# Fitting a minibinder to a bacterial crotonase

The binder covered a surface of bacterial crotonase made mostly of loops, with short helical stretches, where exposed hydrophobic side chains lay among arginines and aspartates. The 74-residue minibinder met it mainly through its second helix and neighbouring loops. Every structure and outcome here is a prediction, with no measured affinity behind it.

Target sequence: MYVERAAEGANEADGPFSAASPVVPSARMGDNVTLARDGAIATVTLNRPERRNSLSDAMLTELAAAFVELRDDAGTRVVIVTGAPPVFSAGADAGLKSSMSADERRQAFGQRKSQFRRLFERANTLLEGLEQATIAMINGHAVGGGWGLTLACDFRWAAAEAQLWIPEVDLGVPLGVASTTRFVRLVGPARAKEIIMECRRYSAAEAQTWGLVHRVVPGASLSKDVHAYADALTRKPFKAMAEVKARINAVARTGTPEVNAMTEGFLDRG

Starting binder: MTVLERLKKIADDYVDAHPDSPIGQMVLDFLDEASDDDDPEDIAEVVQEMLDNSTDDSPELRAQLLEEIREAIA

Modelled complex:
Amino acid sequence: MYVERAAEGANEADGPFSAASPVVPSARMGDNVTLARDGAIATVTLNRPERRNSLSDAMLTELAAAFVELRDDAGTRVVIVTGAPPVFSAGADAGLKSSMSADERRQAFGQRKSQFRRLFERANTLLEGLEQATIAMINGHAVGGGWGLTLACDFRWAAAEAQLWIPEVDLGVPLGVASTTRFVRLVGPARAKEIIMECRRYSAAEAQTWGLVHRVVPGASLSKDVHAYADALTRKPFKAMAEVKARINAVARTGTPEVNAMTEGFLDRG
Amino acid sequence: MTVLERLKKIADDYVDAHPDSPIGQMVLDFLDEASDDDDPEDIAEVVQEMLDNSTDDSPELRAQLLEEIREAIA
Repeated sequence: MYVERAAEGANEADGPFSAASPVVPSARMGDNVTLARDGAIATVTLNRPERRNSLSDAMLTELAAAFVELRDDAGTRVVIVTGAPPVFSAGADAGLKSSMSADERRQAFGQRKSQFRRLFERANTLLEGLEQATIAMINGHAVGGGWGLTLACDFRWAAAEAQLWIPEVDLGVPLGVASTTRFVRLVGPARAKEIIMECRRYSAAEAQTWGLVHRVVPGASLSKDVHAYADALTRKPFKAMAEVKARINAVARTGTPEVNAMTEGFLDRG
Repeated sequence: MTVLERLKKIADDYVDAHPDSPIGQMVLDFLDEASDDDDPEDIAEVVQEMLDNSTDDSPELRAQLLEEIREAIA
């Protein structure tokens, strides 16, 4: 349930940066991503259920816009990221316009992989960099970049029924650097190779055993349990929470050096 | 139905029959980005390349999907 803010508390007479701005959109036209607020909790929902919430360029652009809006939102303390039922996300949208010659298609496909990579990395970097605590509510299957997106959150709660896997190698493409880096950070290189190279499906319970999911609950109770957890987090001292999150993230990056340069060259050769 | 709409239906039916198929989803997502102005032969060549570079699903299922795509543009 969204609540309309009282206009009188935020007065536009104070200029363009006034804290008096009362209108907070509850949804966006175009509708690949919805952003809803309930008190200090915001929920970002991947909303292409007819396409299993695949990560189109439009979806990724709207995700980044939602995270930019949340970055500037002093009223939000916790962010939930989830998918419109029944899945979390089927993963990367590998669309390629076919109106080009064969040479142009090969070049555009390489540019397409590079554009997806930039959009995906931007959305994940914005999400990871939020000061708010972030919870991936994995309400169903999370595949490829869909699972990868959850790794940019601070916490991952999954429906017991959810399956998670990385199919990219079986699709003839490498998993992108953003997700690969986060897998290695979370489980080390040996398990990351197993997950990424085998393309096997994992249960939520298996993923929890490996530290890739924090909690597994029945799907029917997931939203209730995640919102209870989010509510508890909203009561923590926000500045201390944000500073600890930033410190943990900085330490984690020092321990897993960036591999973008190697992956960049591979992707650009296309 | 336009040719592209027929192609999207073929891929959508494939994903409905194989709902956990990453290669099926990949083909469907590609077709969603295609334009009615695109040459159907160019569309089919991209789909063939996707299927040929994949080991997802059985070779028989991938071949059947490609055959349906090519028959719809013939």

Edits always refer to the binder. Each mutant was built on and compared with the reference, meaning the best design up to that point.

## Helix 2 and its flanking loops

With D20S, F30V and V46L, the binder ended up with far worse predicted binding. Loop residue D20 had packed on target W165 and formed a salt bridge with R201, while F30 in helix 2 and V46 in helix 3 touched target L96. Serine loses the charge and valine the ring, but no reliable pose emerged to show which mattered.

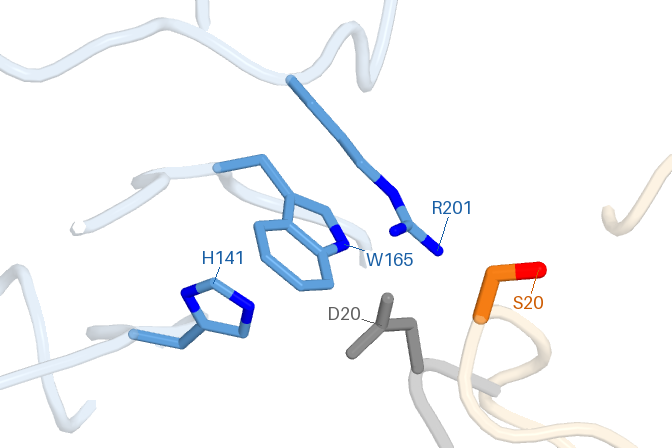
D20S overlaid on the earlier pose near target H141, W165 and R201, with the old side chain gray, the new orange and target residues blue. Here and below, any dashes link polar atoms that lie close in one sampled model; the description keeps to bonds found in a majority of the models.

The mutant carrying Q25N, D29E and S54D was predicted to bind much more loosely. Binder Q25 had hydrogen-bonded to target R51 and R52, D29 to target S54, and the binder's own S54 to the backbone of target D170. The pose became uncertain; plausibly asparagine fell short, or the new aspartate was repelled by D170.

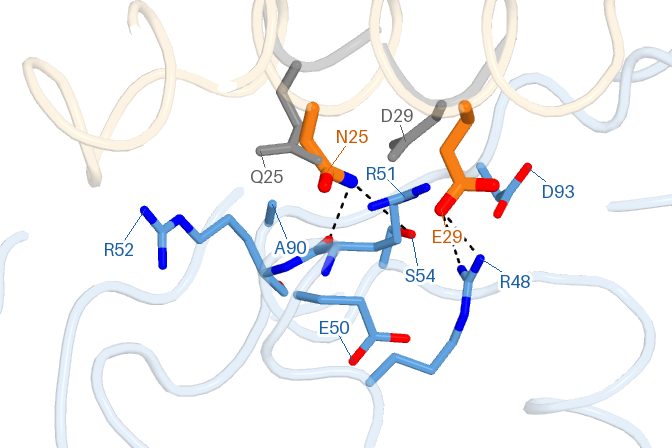
D29E and Q25N near target R51, R52, S54 and D93.

There was reason to expect that M26G, D32F and D38K made binding much weaker. They removed M26's packing on target A94 and L171, D32's salt bridge with target R51, and the loop carboxylate that hydrogen-bonded to target S98. Glycine also destabilizes helices. No dependable placement was found.

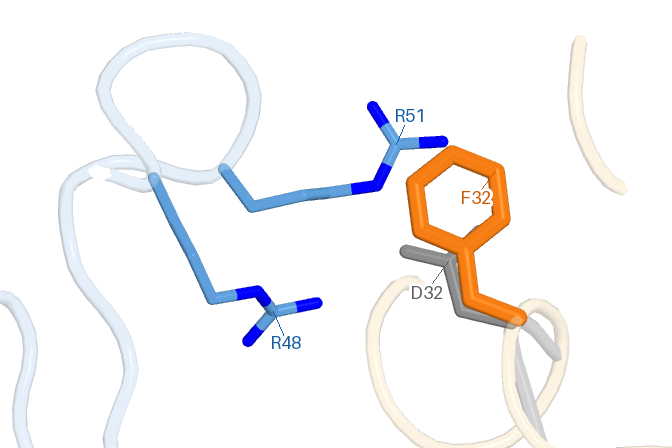
D32F overlaid on the earlier pose beside target R48 and R51.

Checked in silico, N53R with T55S looked like a downgrade. N53, in helix 3, had only grazed the target, whereas loop residue T55 bonded to target D170 through both backbone and side chain. Serine keeps the hydroxyl but is more flexible; without a trustworthy pose, the cause stayed open.

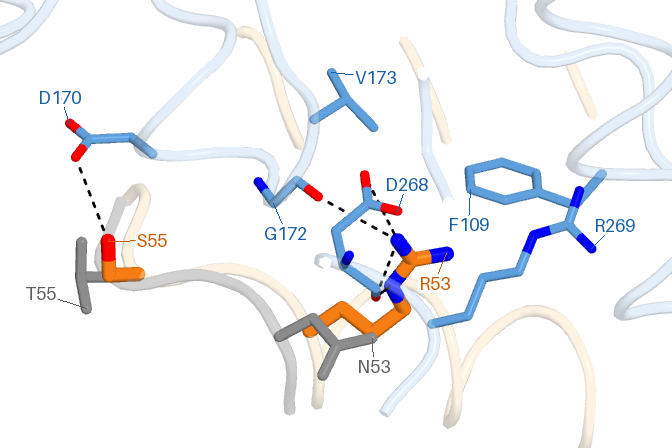
N53R and T55S near target F109, D170 and G172.

The binder with D12W, M26S and I43N was a far weaker predicted hit than the reference, and its position was unresolved. D12, in helix 1, had just brushed target R51. Serine probably could not replace methionine against target L171. I43 had no lasting target contact, so asparagine there may have disturbed the binder's fold.

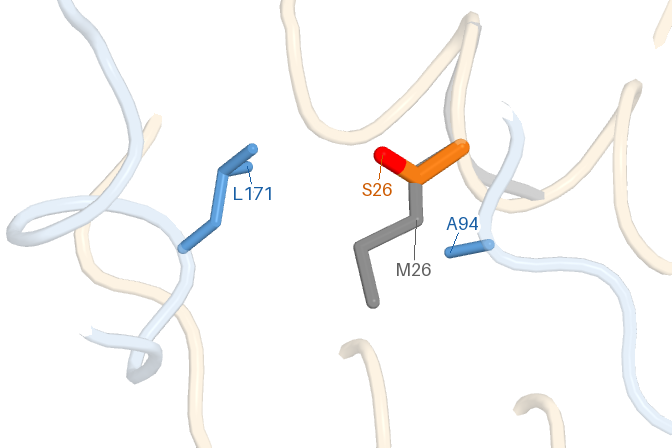
M26S overlaid on the earlier pose beside target A94 and L171.

As for E33K and D38E, modelled binding ended up far worse, with no convincing pose. Binder E33 had lain near target D93 but paired with R112, which lysine would repel. Glutamate at 38 kept the charge yet may have overreached target S98. The starting design remained the reference.

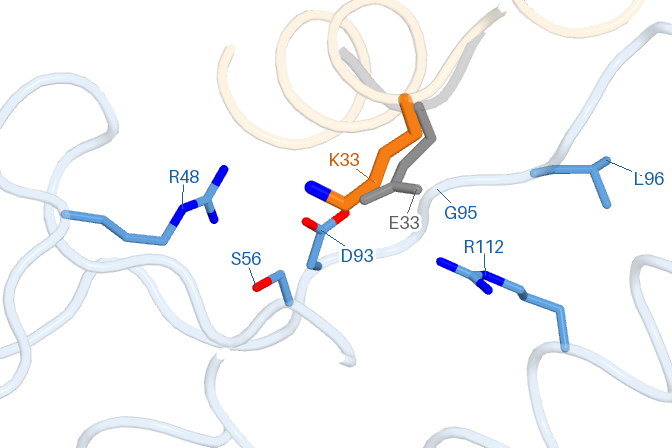
E33K overlaid on the earlier pose near target D93 and R112.

## The W165 patch and the polar contacts

With V3L, D20F and N53R, the binder was predicted to hold the target much more tightly. F20 gave up the salt bridge with target R201 but kept the backbone hydrogen bond, and packed on R52, V87, H141 and W165. Binder D12 also gained a salt bridge with target R52.

L3 made no consistent contact and R53 only slight ones, so the ring covering a largely hydrophobic patch was the likeliest explanation, though it was never tested alone. All three edits entered the reference.

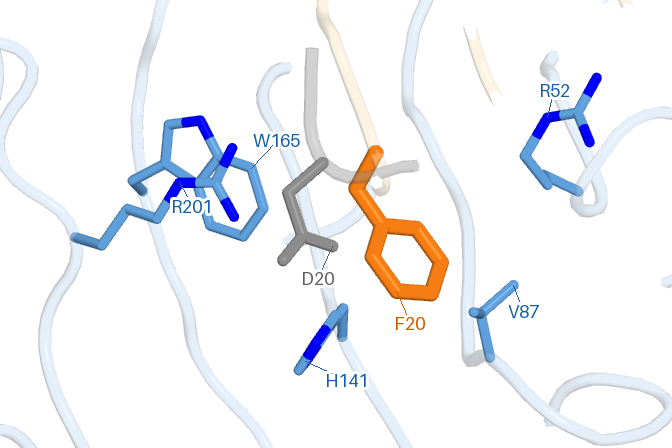
D20F among target R52, V87, H141, W165 and R201.

D29Y and D32N were expected to make binding far weaker, and left the pose undetermined. Binder D29 had hydrogen-bonded to target S54, where tyrosine may have been too bulky. D32 had formed salt bridges with target R48 and R51, which a neutral amide cannot do.

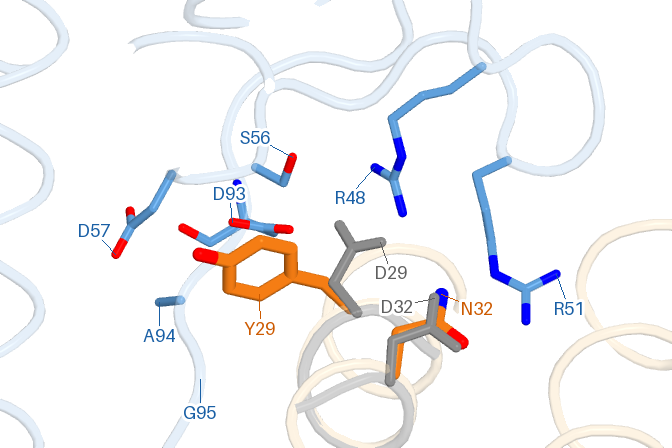
D29Y and D32N overlaid on the earlier pose near target R48, R51 and D93.

On computation, V46F with S54L looked like a severe downgrade. Binder V46 had rested on target R105, and binder S54 had hydrogen-bonded to the target D170 backbone. Leucine lacks that hydroxyl, and both replacements may have crowded the interface, though no firm pose confirmed this.

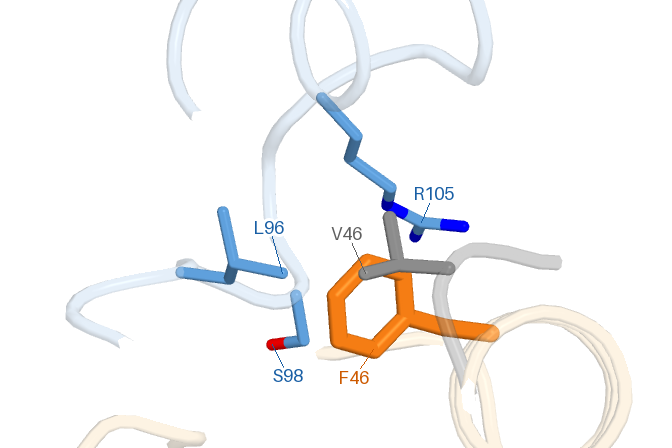
V46F near target L96, S98 and R105.

The binder with P19N and I23M was a stronger predicted hit and became the reference. Loop residue 19 kept its backbone hydrogen bond to target R201, while M23 in helix 2 touched target L171 less than isoleucine had. Neighbouring F20 gained packing on target A90 and V143, perhaps because losing proline let the loop settle. Binder F30's contact with target S98 and E45's salt bridge with target R105 were lost.

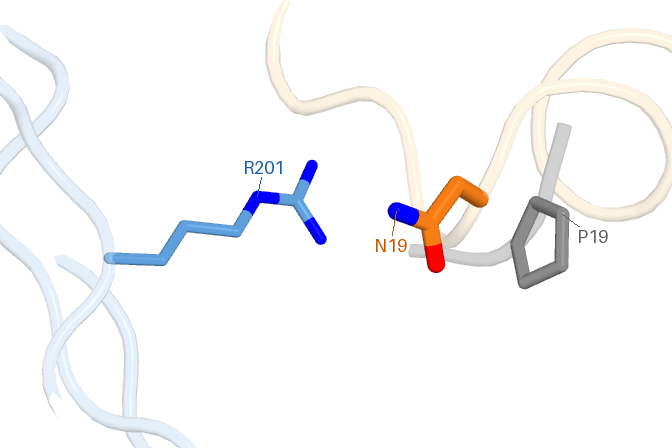
P19N beside target R201.

## Where helices 2 and 3 met the target

As for L28K, E33Y and R53H, predicted binding ended up much worse. L28 had packed on target R51, which the like-charged lysine hardly reached. Y33 touched target D93 and G95 but lost glutamate's salt bridge, by then with K97, and H53 left target F109. The bonds from binder D29 to target S54 and binder D32 to target R48 also disappeared.

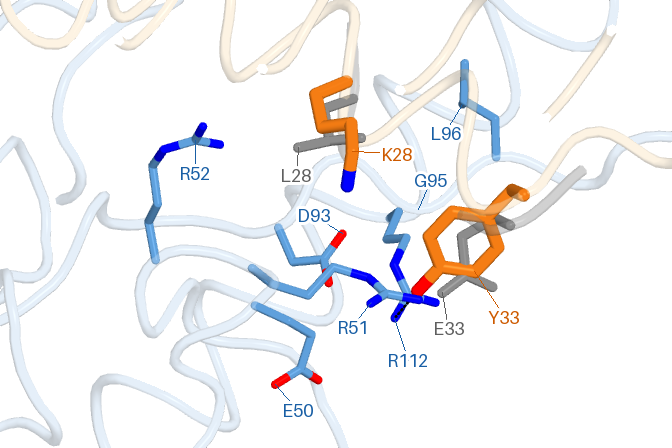
E33Y and L28K near target R51, D93 and G95.

With M23G and R53Q, the binder was modelled as binding more loosely. Position 23 only skimmed target L171 either way, but glycine may have loosened helix 2. Glutamine lost arginine's packing on target F109, a ring that suits a long, cationic neighbour. Binder D56 also lost its packing on target D170.

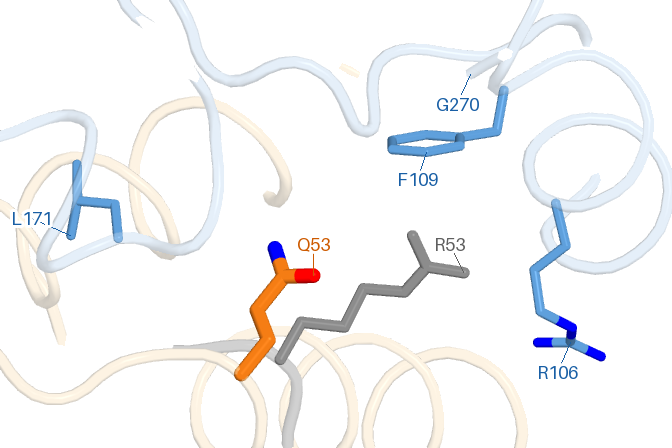
R53Q near target R106, F109 and L171.

There was reason to expect that M26F, D29N and D42Q made binding stronger. F26 traded methionine's contact with target F109 for D93, A94 and V173, keeping L171. N29 preserved the hydrogen bond to target S54 while removing a negative charge beside D93. Q42, in helix 3, exchanged packing on target A102 for hydrogen bonds to the S98 and M100 backbone. Any of these could have helped, and all were carried forward.

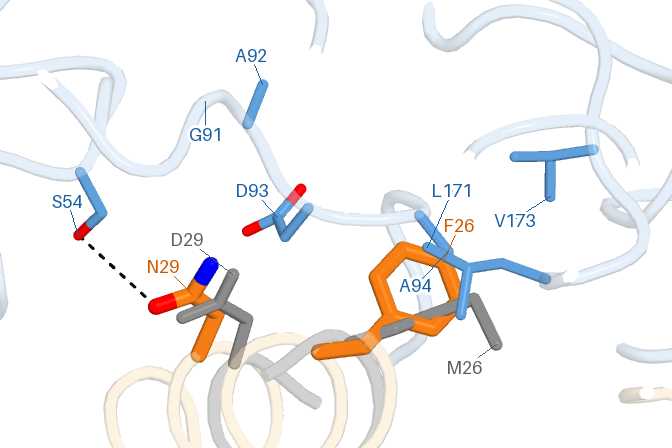
M26F and D29N among target S54, D93, A94, L171 and V173.

Checked in silico, D12E, N19D and Q42E looked like a step down. D19 added a salt bridge with target R201. However, E12 kept only the salt bridge to target R52, losing the backbone hydrogen bond, and E42 made no stable contact. Glutamate cannot donate hydrogen bonds as glutamine does, which probably explained its detachment.

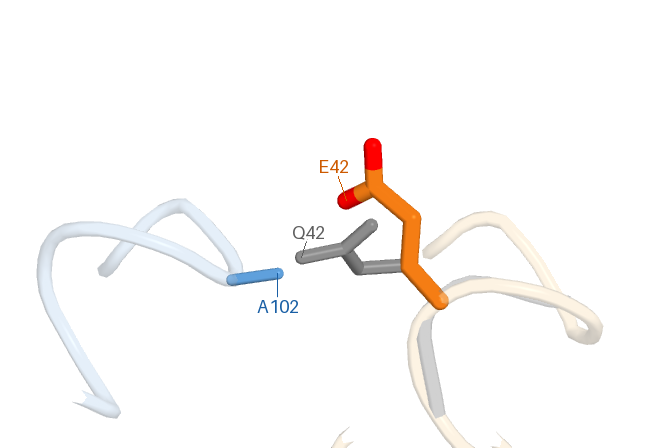
Q42E near target A102, with the old binder overlaid on the new pose.

## The interface as a whole

The best design carried V3L, P19N, D20F, I23M, M26F, D29N, D42Q and N53R. It was predicted to bind far better than the start, with a confidently modelled interface.

Final binder: MTLLERLKKIADDYVDAHNFSPMGQFVLNFLDEASDDDDPEQIAEVVQEMLDRSTDDSPELRAQLLEEIREAIA

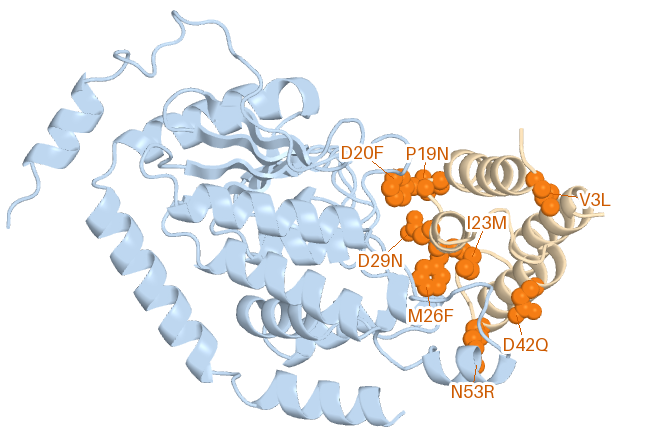
The final complex, target pale blue and binder pale orange, with side chains differing from the start as orange spheres.

Although edits always came in groups, the predictions favored aromatic side chains at binder position 20, against target V87, H141 and W165, and at 26, against target A94, L171 and V173. They favored neutral amides at 25, 29 and 42 for hydrogen bonding, aspartates at 12 and 32 facing the target's arginines, and arginine at 53 on target F109. Binder L28, F30, E33, D38, S54 and T55 were best retained. The predictions argued against tiny residues at 26, extra bulk at 29 or 46, lysine at 28, 33 or 38, and trading the amide at 42 for an acid.